# Side-chain swaps in a minibinder for a RimI-like acetylase

The target is a ribosomal protein S18 acetylase RimI-like enzyme from Nocardiaceae.

Target sequence: MNYSRVADPGNTSVRVVPAEARDLAAAAQLLVDFNREYNDPAPDPAWLADHLSTLIAGGDTSVLLLGDPAVAVAVLRFRTSTWSASSEAYLAEFYVIPPLRGRGIGSQFLAAILDHARERGATYMDLTTTEEDRAARRVYEKHGFDCHEGKGQGPVSLYYELDLE

The starting binder was a helical protein of 75 residues: SFFDELEGLSTSEAYGRVVRRYSDARREAEARGLTEEEDEALFQQFLADLREVNARYRAAGKDVREPFLALIEEN

In silico complex, binder last:
């Protein structure tokens, strides 16, 4: 049994997963479930758990879980800003199991994710989502994310991608 | 039964099967026009299934996650 800190009310159900932790198996399984929900290919969960361990140990990745057993997973990538010595965070993965969507769980988890990024020294966070994912967009916008340039006063930002194979 | 098929799975795998059961049932209900009453019933069945997994796994001497249910029931 893993005892959490009782005196940390802001993170009672959310935890940052260490590189060597058994919780990486749960994180990997959630990420695999996420891809399978969209009929996307997913790696073997055991391989993914080891891969996440490597990413965390490399120092630029955090994996967070909500609940025990975990019901949500997030992956953050950190990089130094081009414009200052400040750290920037990218929310690469954000997944809540289907039964808990629309019940405030995503917003609760995102708040803890933001707190962790701040604790790591990040002064900025970005993410991408699709126009059709209105539930996720509502959660992000409630927490102050904006898809317009110039702190909400500019044009809509577009995401572009290209395969380099 | 569904719960008998979970024998041998880890607790995490068993919970994942319960989540998949919920997701399949919800998708079927959405195809027929999901009502708010049906949505709540599906959620209550999901909670009941999790409690049944915990009861069975606890009886088998496996480690179960009590804080997990408390988190779900509060939200």
């Amino acid at each position: 049994m893993n005892y959490s800190r009782v005196a940390d009310p802001g993170n009672t159900s959310v935890r940052v997963v260490p590189a060597e932790a058994r919780d990486l198996a749960a994180a990997a399984q959630l990420l695999v479930d996420f891809n399978r929900e969209y009929n996307d290919p997913a790696p073997d969960p055991a391989w993914l758990a080891d891969h996440l361990s490597t990413l965390i140990a490399g120092g630029d990745t955090s994996v967070l879980l909500l609940g025990d057993p975990a019901v949500a997973v997030a992956v953050l990538r950190f990089r130094t800003s081009t414009w200052s010595a400040s750290s920037e965070a990218y929310l690469a993965e954000f997944y809540v199991i289907p039964p808990l969507r629309g019940r405030g769980i995503g917003s609760q988890f995102l708040a803890a994710i933001l707190d962790h990024a701040r604790e790591r020294g990040a002064t900025y966070m970005d993410l991408t989502t699709t126009e059709e994912d209105r539930a996720a967009r509502r959660v992000y916008e409630k927490h102050g994310f904006d898809c317009h340039e110039g702190k909400g006063q500019g044009p809509v930002s577009l995401y572009y991608e290209l395969d380099l194979e | 039964s569904f719960f008998d098929e979970l024998e041998g799975l880890s607790t995490s795998e068993a919970y994942g099967r319960v989540v998949r059961r919920y997701s399949d049932a919800r998708r079927e209900a959405e195809a027929r026009g999901l009502t708010e009453e049906e949505d709540e019933a599906l959620f209550q069945q999901f909670l009941a299934d999790l409690r049944e997994v915990n009861a069975r796994y606890r009886a088998a001497g496996k480690d179960v996650r009590e804080p997990f249910l408390a988190l779900i029931e509060e939200n």

The site on the target combines helical residues (P99, L100, I105, Q108), strand residues (L66, V71) and loop residues (T12, S13, G67, D68, P69, I97, R103). All structures and binding outcomes here were computed, and none was measured.

Each variant was made from the working design, meaning the best one up to that point. The starting binder could not be placed on the target with confidence.

## Y to R at position 15

Swapping Y to R at position 15, in the binder's second helix, left predicted affinity about the same. Neither version had a reliable position on the target, so there were no contacts to compare. Tyrosine stayed.

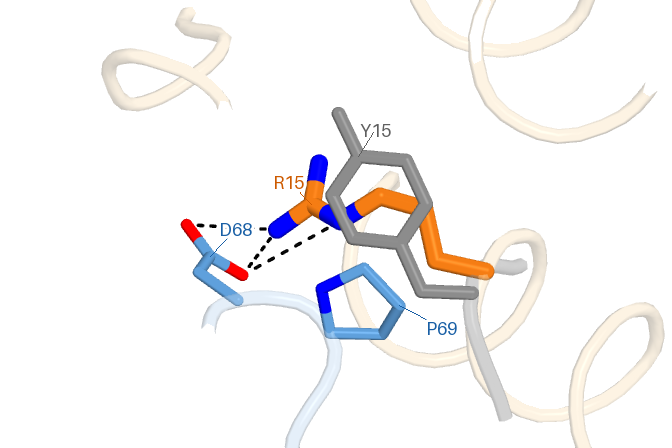
Y to R at position 15 near target D68 and P69, with the old binder overlaid on the new pose, the old side chain gray, the new one orange and target residues blue. Each close-up shows one of several predicted models, with close polar atoms joined by dashes; some don't hold up in repeat predictions, and the text doesn't count them.

## D to Q at position 39 and E to D at position 40

Two swaps in the third helix, D to Q at position 39 and E to D at position 40, together had a neutral predicted effect. The binder's placement remained uncertain, and neither was kept.

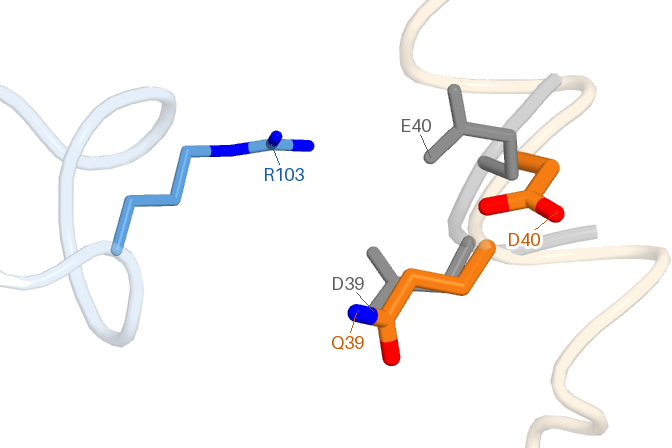
D to Q at position 39 and E to D at position 40, with target R103.

## R to N at position 65

With R to N at position 65, in a binder loop, the modelled interaction got stronger. The binder now took up a defined position, where N65 hydrogen-bonded to the backbone of target D68. A short amide may fit against this target loop more easily than a long arginine. The variant became the working design.

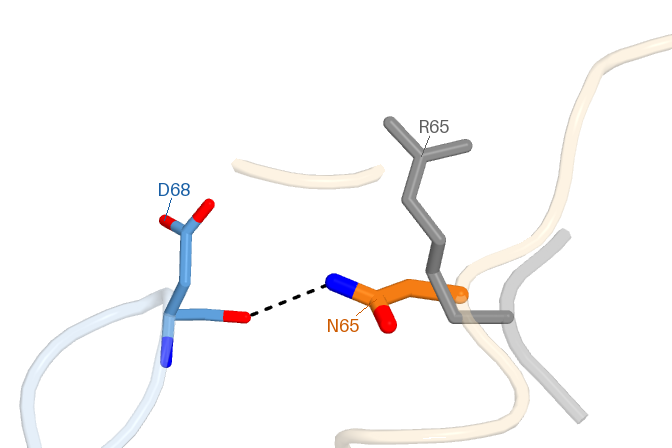
R to N at position 65 beside target D68, with the old binder overlaid on the new pose.

## F to V at position 46

Changing F to V at position 46, in the third helix, was predicted to impair binding. The phenylalanine had rested against target P99, and with valine the binder no longer docked convincingly. The smaller side chain probably left too much space unfilled, and F46 was retained.

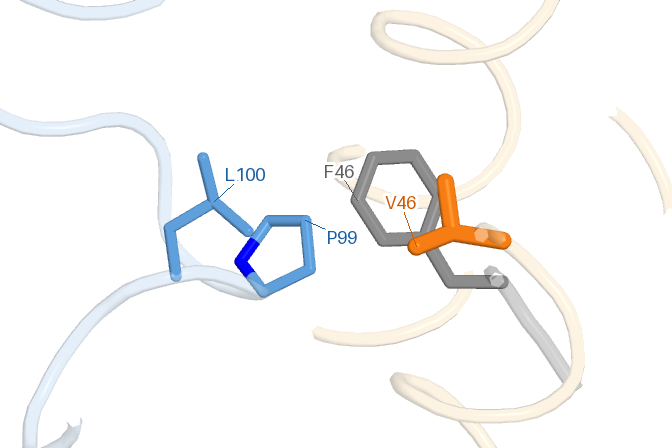
F to V at position 46, with target P99 and L100.

## R to K at position 27

Predicted affinity hardly moved with R to K at position 27, in the second helix. Arginine had packed against target E37 and formed a salt bridge with it, whereas lysine hydrogen-bonded to the backbone of target R36. One polar contact seems to have stood in for another. R27 stayed.

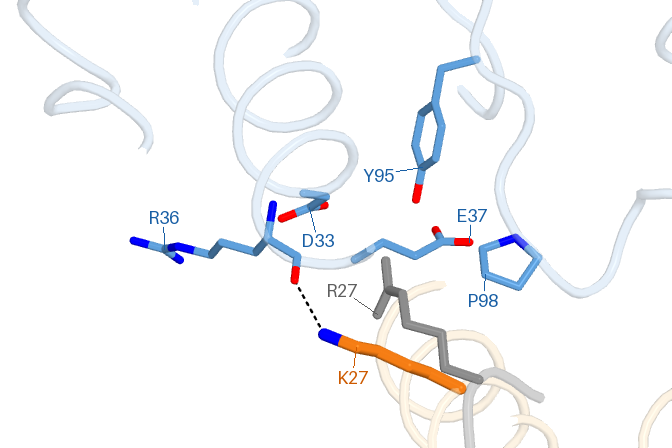
R to K at position 27 among target D33, R36, E37, Y95 and P98.

## R to K at position 26 and N to T at position 65

Pairing R to K at position 26 with N to T at position 65 gave a variant about equal by the score. In the second helix, K26 preserved arginine's packing and hydrogen bond at target P98 and added a bond to the backbone of target R101. T65 lay against target D68 without asparagine's hydrogen bond, and the binder shifted. The pair was set aside.

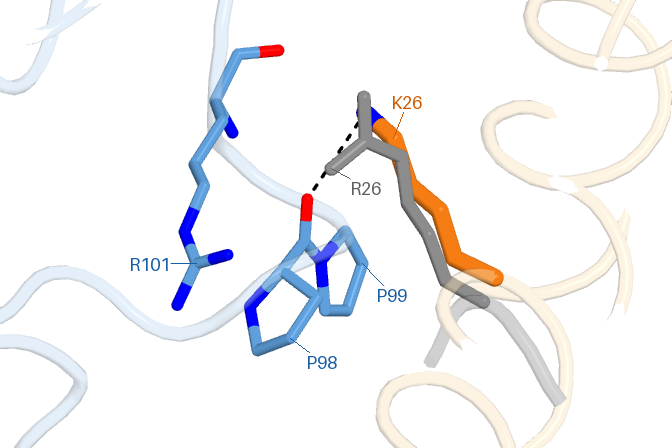
R to K at position 26, with target P98, P99 and R101.

## R to K at position 26

On its own, R to K at position 26 gave higher predicted affinity. Lysine still packed against target P98 and bonded to its backbone, but the close approach to the positively charged target R101 was gone, which may have eased repulsion. Binder R20 also gained a salt bridge to target D33.

K26 was carried forward. Since the previous variant differed only at position 65, threonine there appears to have cancelled the benefit.

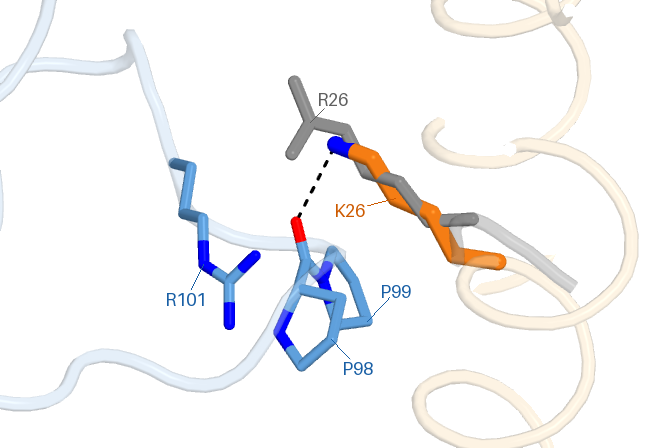
The single R to K swap at position 26, near target P98, P99 and R101.

## L to N at position 71

The modelled interaction got far weaker with L to N at position 71, in the fourth helix. Leucine had nestled against target L66, while asparagine only grazed target P9 and G10. The binder moved, its R27 leaving target P98 and its N75 leaving target I105. A polar amide is probably a poor partner for this hydrophobic strand residue, and L71 remained.

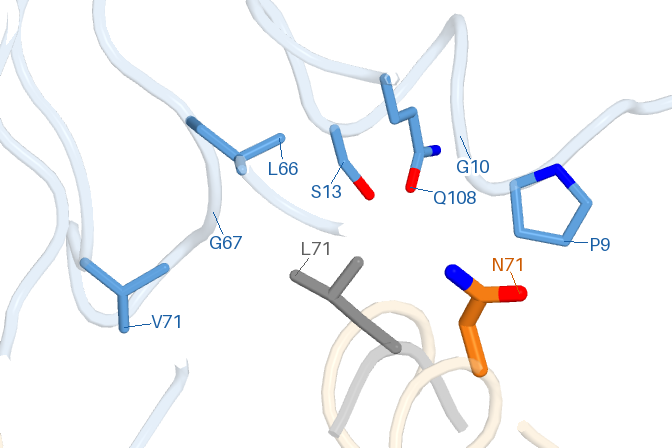
L to N at position 71, with target residues including P9, G10 and L66.

## E to S at position 74

Further along the fourth helix, E to S at position 74 was predicted to improve binding. Glutamate had made no consistent contact and serine merely brushed target Q108, so the local contacts explain little.

The gain may have come from the binder's repositioning. Its S12 now hydrogen-bonded to target D68, and its Y22 and K26 to the backbone of target P99. In exchange, binder V19, R20 and S23 lost their respective contacts with target I97, D33 and P98. S74 joined the working design.

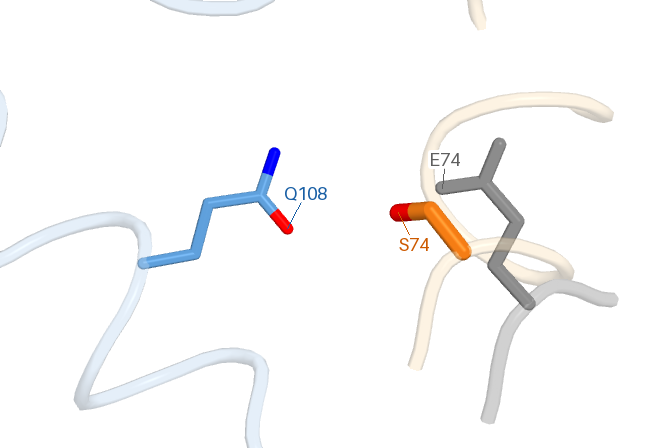
E to S at position 74 beside target Q108.

## E to N at position 40 and I to F at position 72

Together, E to N at position 40 and I to F at position 72 had a positive predicted effect. At position 40, a salt bridge to target R103 became a hydrogen bond. At position 72, isoleucine had touched only target L100, while the larger ring reached I105 as well.

Binder F46 also gained contact with target L100, and the backbone of L71 bonded to target Q108, although N65 lost its bond to target D68. Fuller hydrophobic packing is a plausible explanation, but neither swap was tested alone. Both were kept.

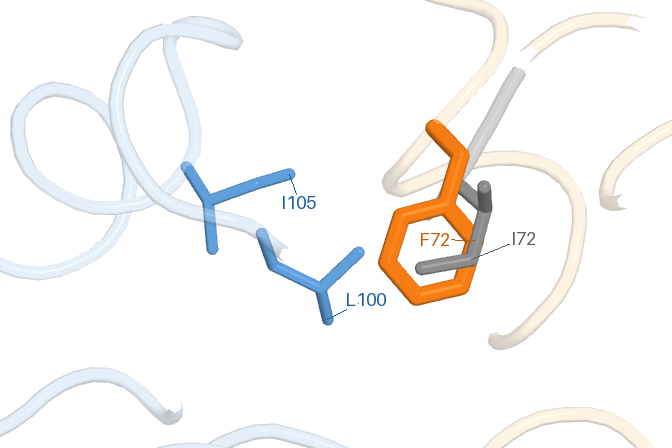
I to F at position 72, with target L100 and I105.

## S to L at position 23

Predicted affinity was lower after S to L at position 23, in the second helix. Serine had sat against target P99, whereas leucine met I97 and P98 in a shifted pose. Binder Y22 and K26 lost their bonds to the P99 backbone, and Y22 left target L100. Binder R20 gained contacts with target Q29 and D33, but R27 came near the like-charged target R36. A small residue may be what lets this helix lie close to P99, and S23 stayed.

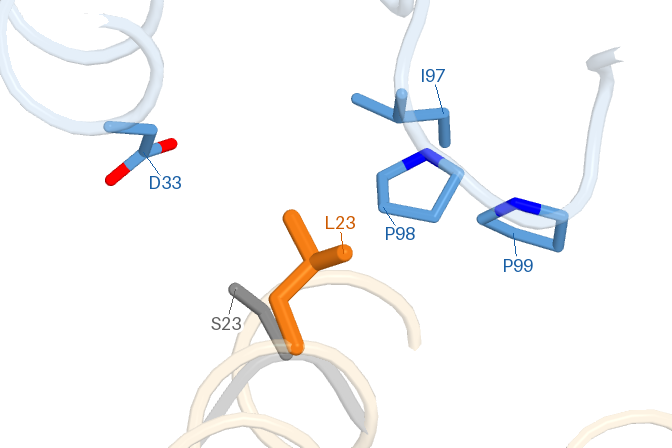
S to L at position 23 near target D33, I97, P98 and P99, with the old binder overlaid on the new pose.

## L to M at position 71

Swapping L to M at position 71 left the modelled interaction essentially unchanged. Methionine reproduced leucine's packing against target S13 and L66, along with its backbone hydrogen bond to target Q108. Set beside the asparagine result, this suggests that hydrophobic character matters more here than exact shape. The working design kept leucine.

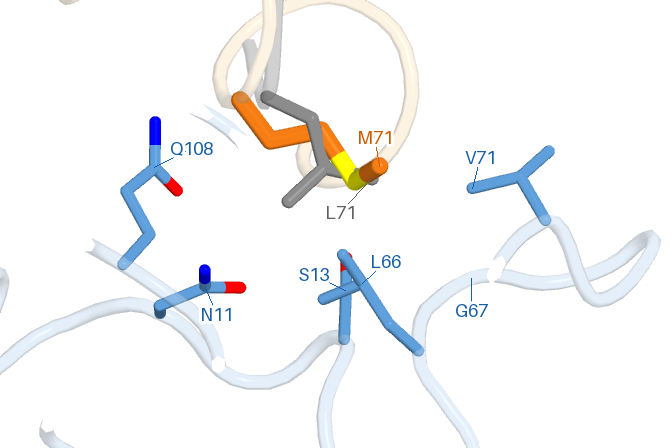
L to M at position 71, with target residues including S13, L66 and Q108.

## G to W at position 16 and S to L at position 74

A variant combining G to W at position 16 with S to L at position 74 was inferior by the score. In the second helix, glycine had scarcely reached target P69, while tryptophan packed against P69 and I97. Binder N65 also regained its bond to target D68. Leucine, however, only skimmed target Q108, losing the hydrogen bond that S74 had by then formed. Either that loss or the tryptophan's bulk could have been responsible, and both swaps were dropped.

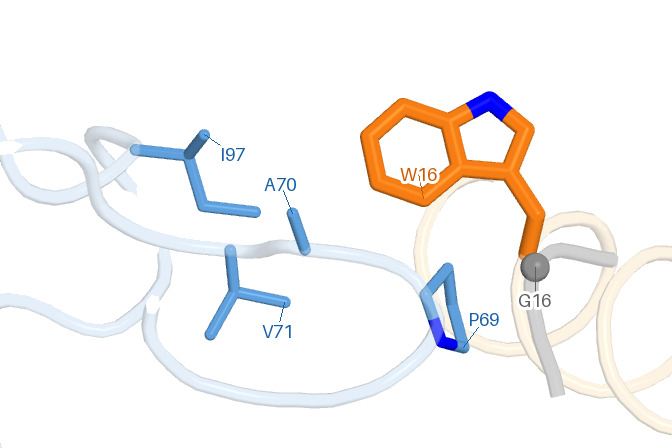
G to W at position 16, with target P69, A70, V71 and I97.

## K to F at position 26 and F to I at position 72

The predicted effect of K to F at position 26 plus F to I at position 72 was negative. F26 lay against target P98 and P99, but its ring could not supply lysine's hydrogen bond. I72 held target L100 and lost I105.

As the binder shifted, its S23 and R27 picked up target P98 and E37, while S12 and Y22 lost their bonds to target D68 and P99. Either swap could have contributed, and neither was adopted.

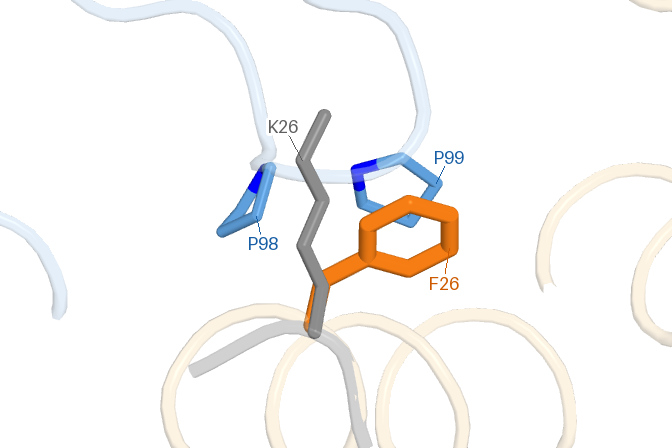
K to F at position 26 near target P98 and P99, with the old binder overlaid on the new pose.

## P to H at position 67

In the fourth helix, P to H at position 67 made no appreciable difference to predicted binding. The binder's backbone bond to target S13 persisted, and histidine added a hydrogen bond to target T12. Such a bond may gain little if it only replaces one to water. Proline stayed.

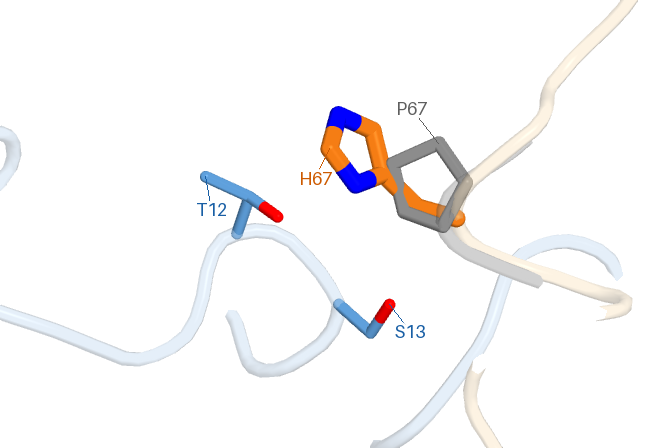
P to H at position 67, with target T12 and S13.

## F to Q at position 72

With F to Q at position 72, predicted affinity was much lower. The ring had spanned target L100 and I105, and the glutamine variant could not be placed reliably at all. That hydrophobic pair probably needs a nonpolar partner. F72 was retained.

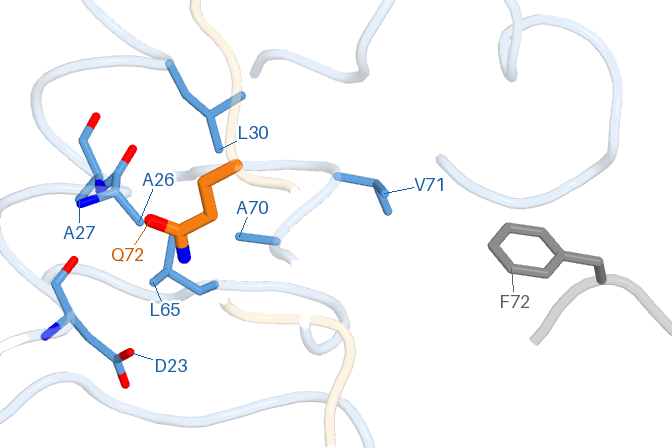
F to Q at position 72, with the variant overlaid on the earlier design's pose and target residues including L30, L65 and V71.

## V to M at position 19

Changing V to M at position 19, in the second helix, made the modelled interaction weaker. Valine had only light contact with target I97, while methionine packed against target V71. These contacts do not account for the decline. Valine remained.

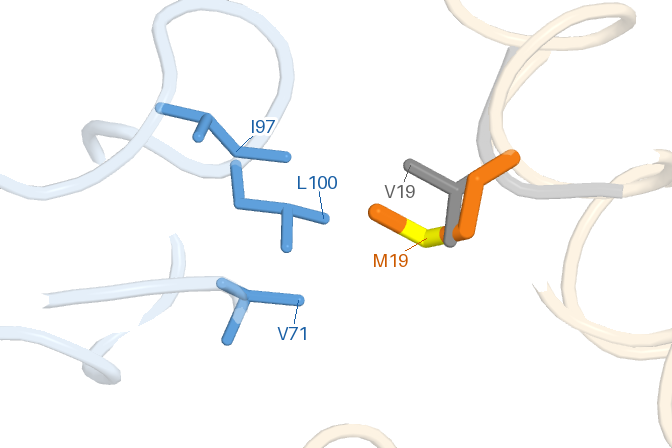
V to M at position 19, with target V71, I97 and L100.

## F to I at position 46

The F to I swap at position 46 was predicted to impair binding severely. Phenylalanine had packed against target L100, whereas isoleucine met P99 as the binder moved. Binder V19, R20 and S23 recovered their earlier contacts, but Y22 lost its hold on target P99 and L100. As with valine, a smaller branched side chain apparently could not replace the ring, and F46 stayed.

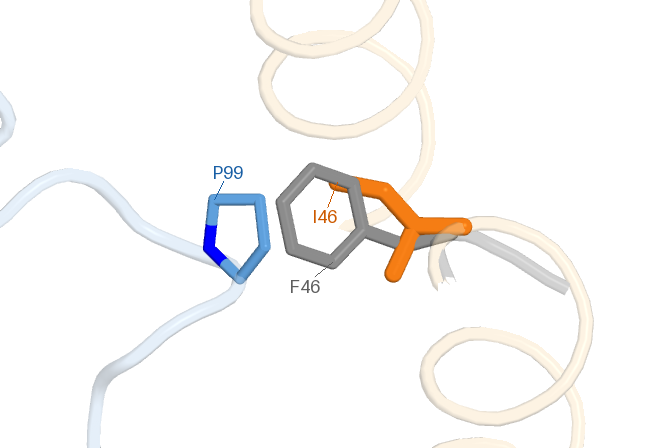
F to I at position 46 near target P99, with the old binder overlaid on the new pose.

## The final design

The best design overall came from the paired swaps at positions 40 and 72, and it was far superior to the start by the score. It carried R to K at position 26, E to N at 40, R to N at 65, I to F at 72 and E to S at 74.

Final sequence: SFFDELEGLSTSEAYGRVVRRYSDAKREAEARGLTEEEDNALFQQFLADLREVNARYRAAGKDVNEPFLALFESN

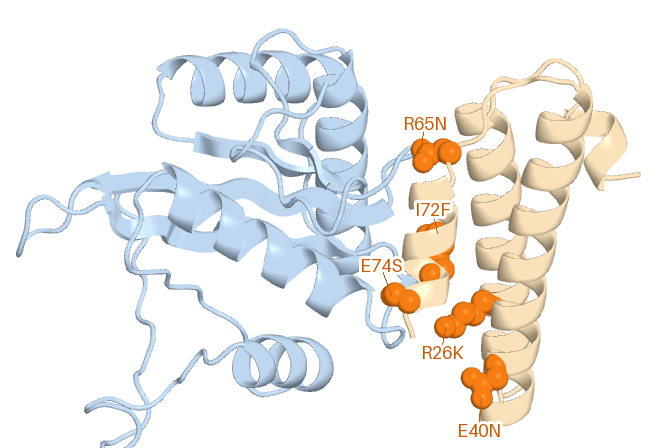
The final complex, with the target pale blue, the binder pale orange and side chains that differ from the start as orange spheres.

## What this target wants from a binder

The predictions favor a hydrophobic centre. In the confidently modelled final interface, binder F46 met target L100, F72 covered L100 and I105, and L71 lay against S13 and L66. Phenylalanine was preferred at 46 and 72, while leucine or methionine served at 71. Binder Y15 and F68 added packing around target P69.

They also favor polar contacts around that centre. Binder Y22 and K26 bonded to the backbone of target P99, with a small serine alongside at 23. Binder S12 reached target D68, S74 reached Q108, and D39, N40 and F43 engaged R103. Asparagine was the preferred residue at 65, although its hydrogen bond did not persist.

The predictions argue most strongly against polar amides at 71 or 72 and smaller branched residues at 46, and they also disfavor leucine at 23 and methionine at 19. Added contact alone was a poor guide, especially when the binder shifted and gave up its bonds to target P99.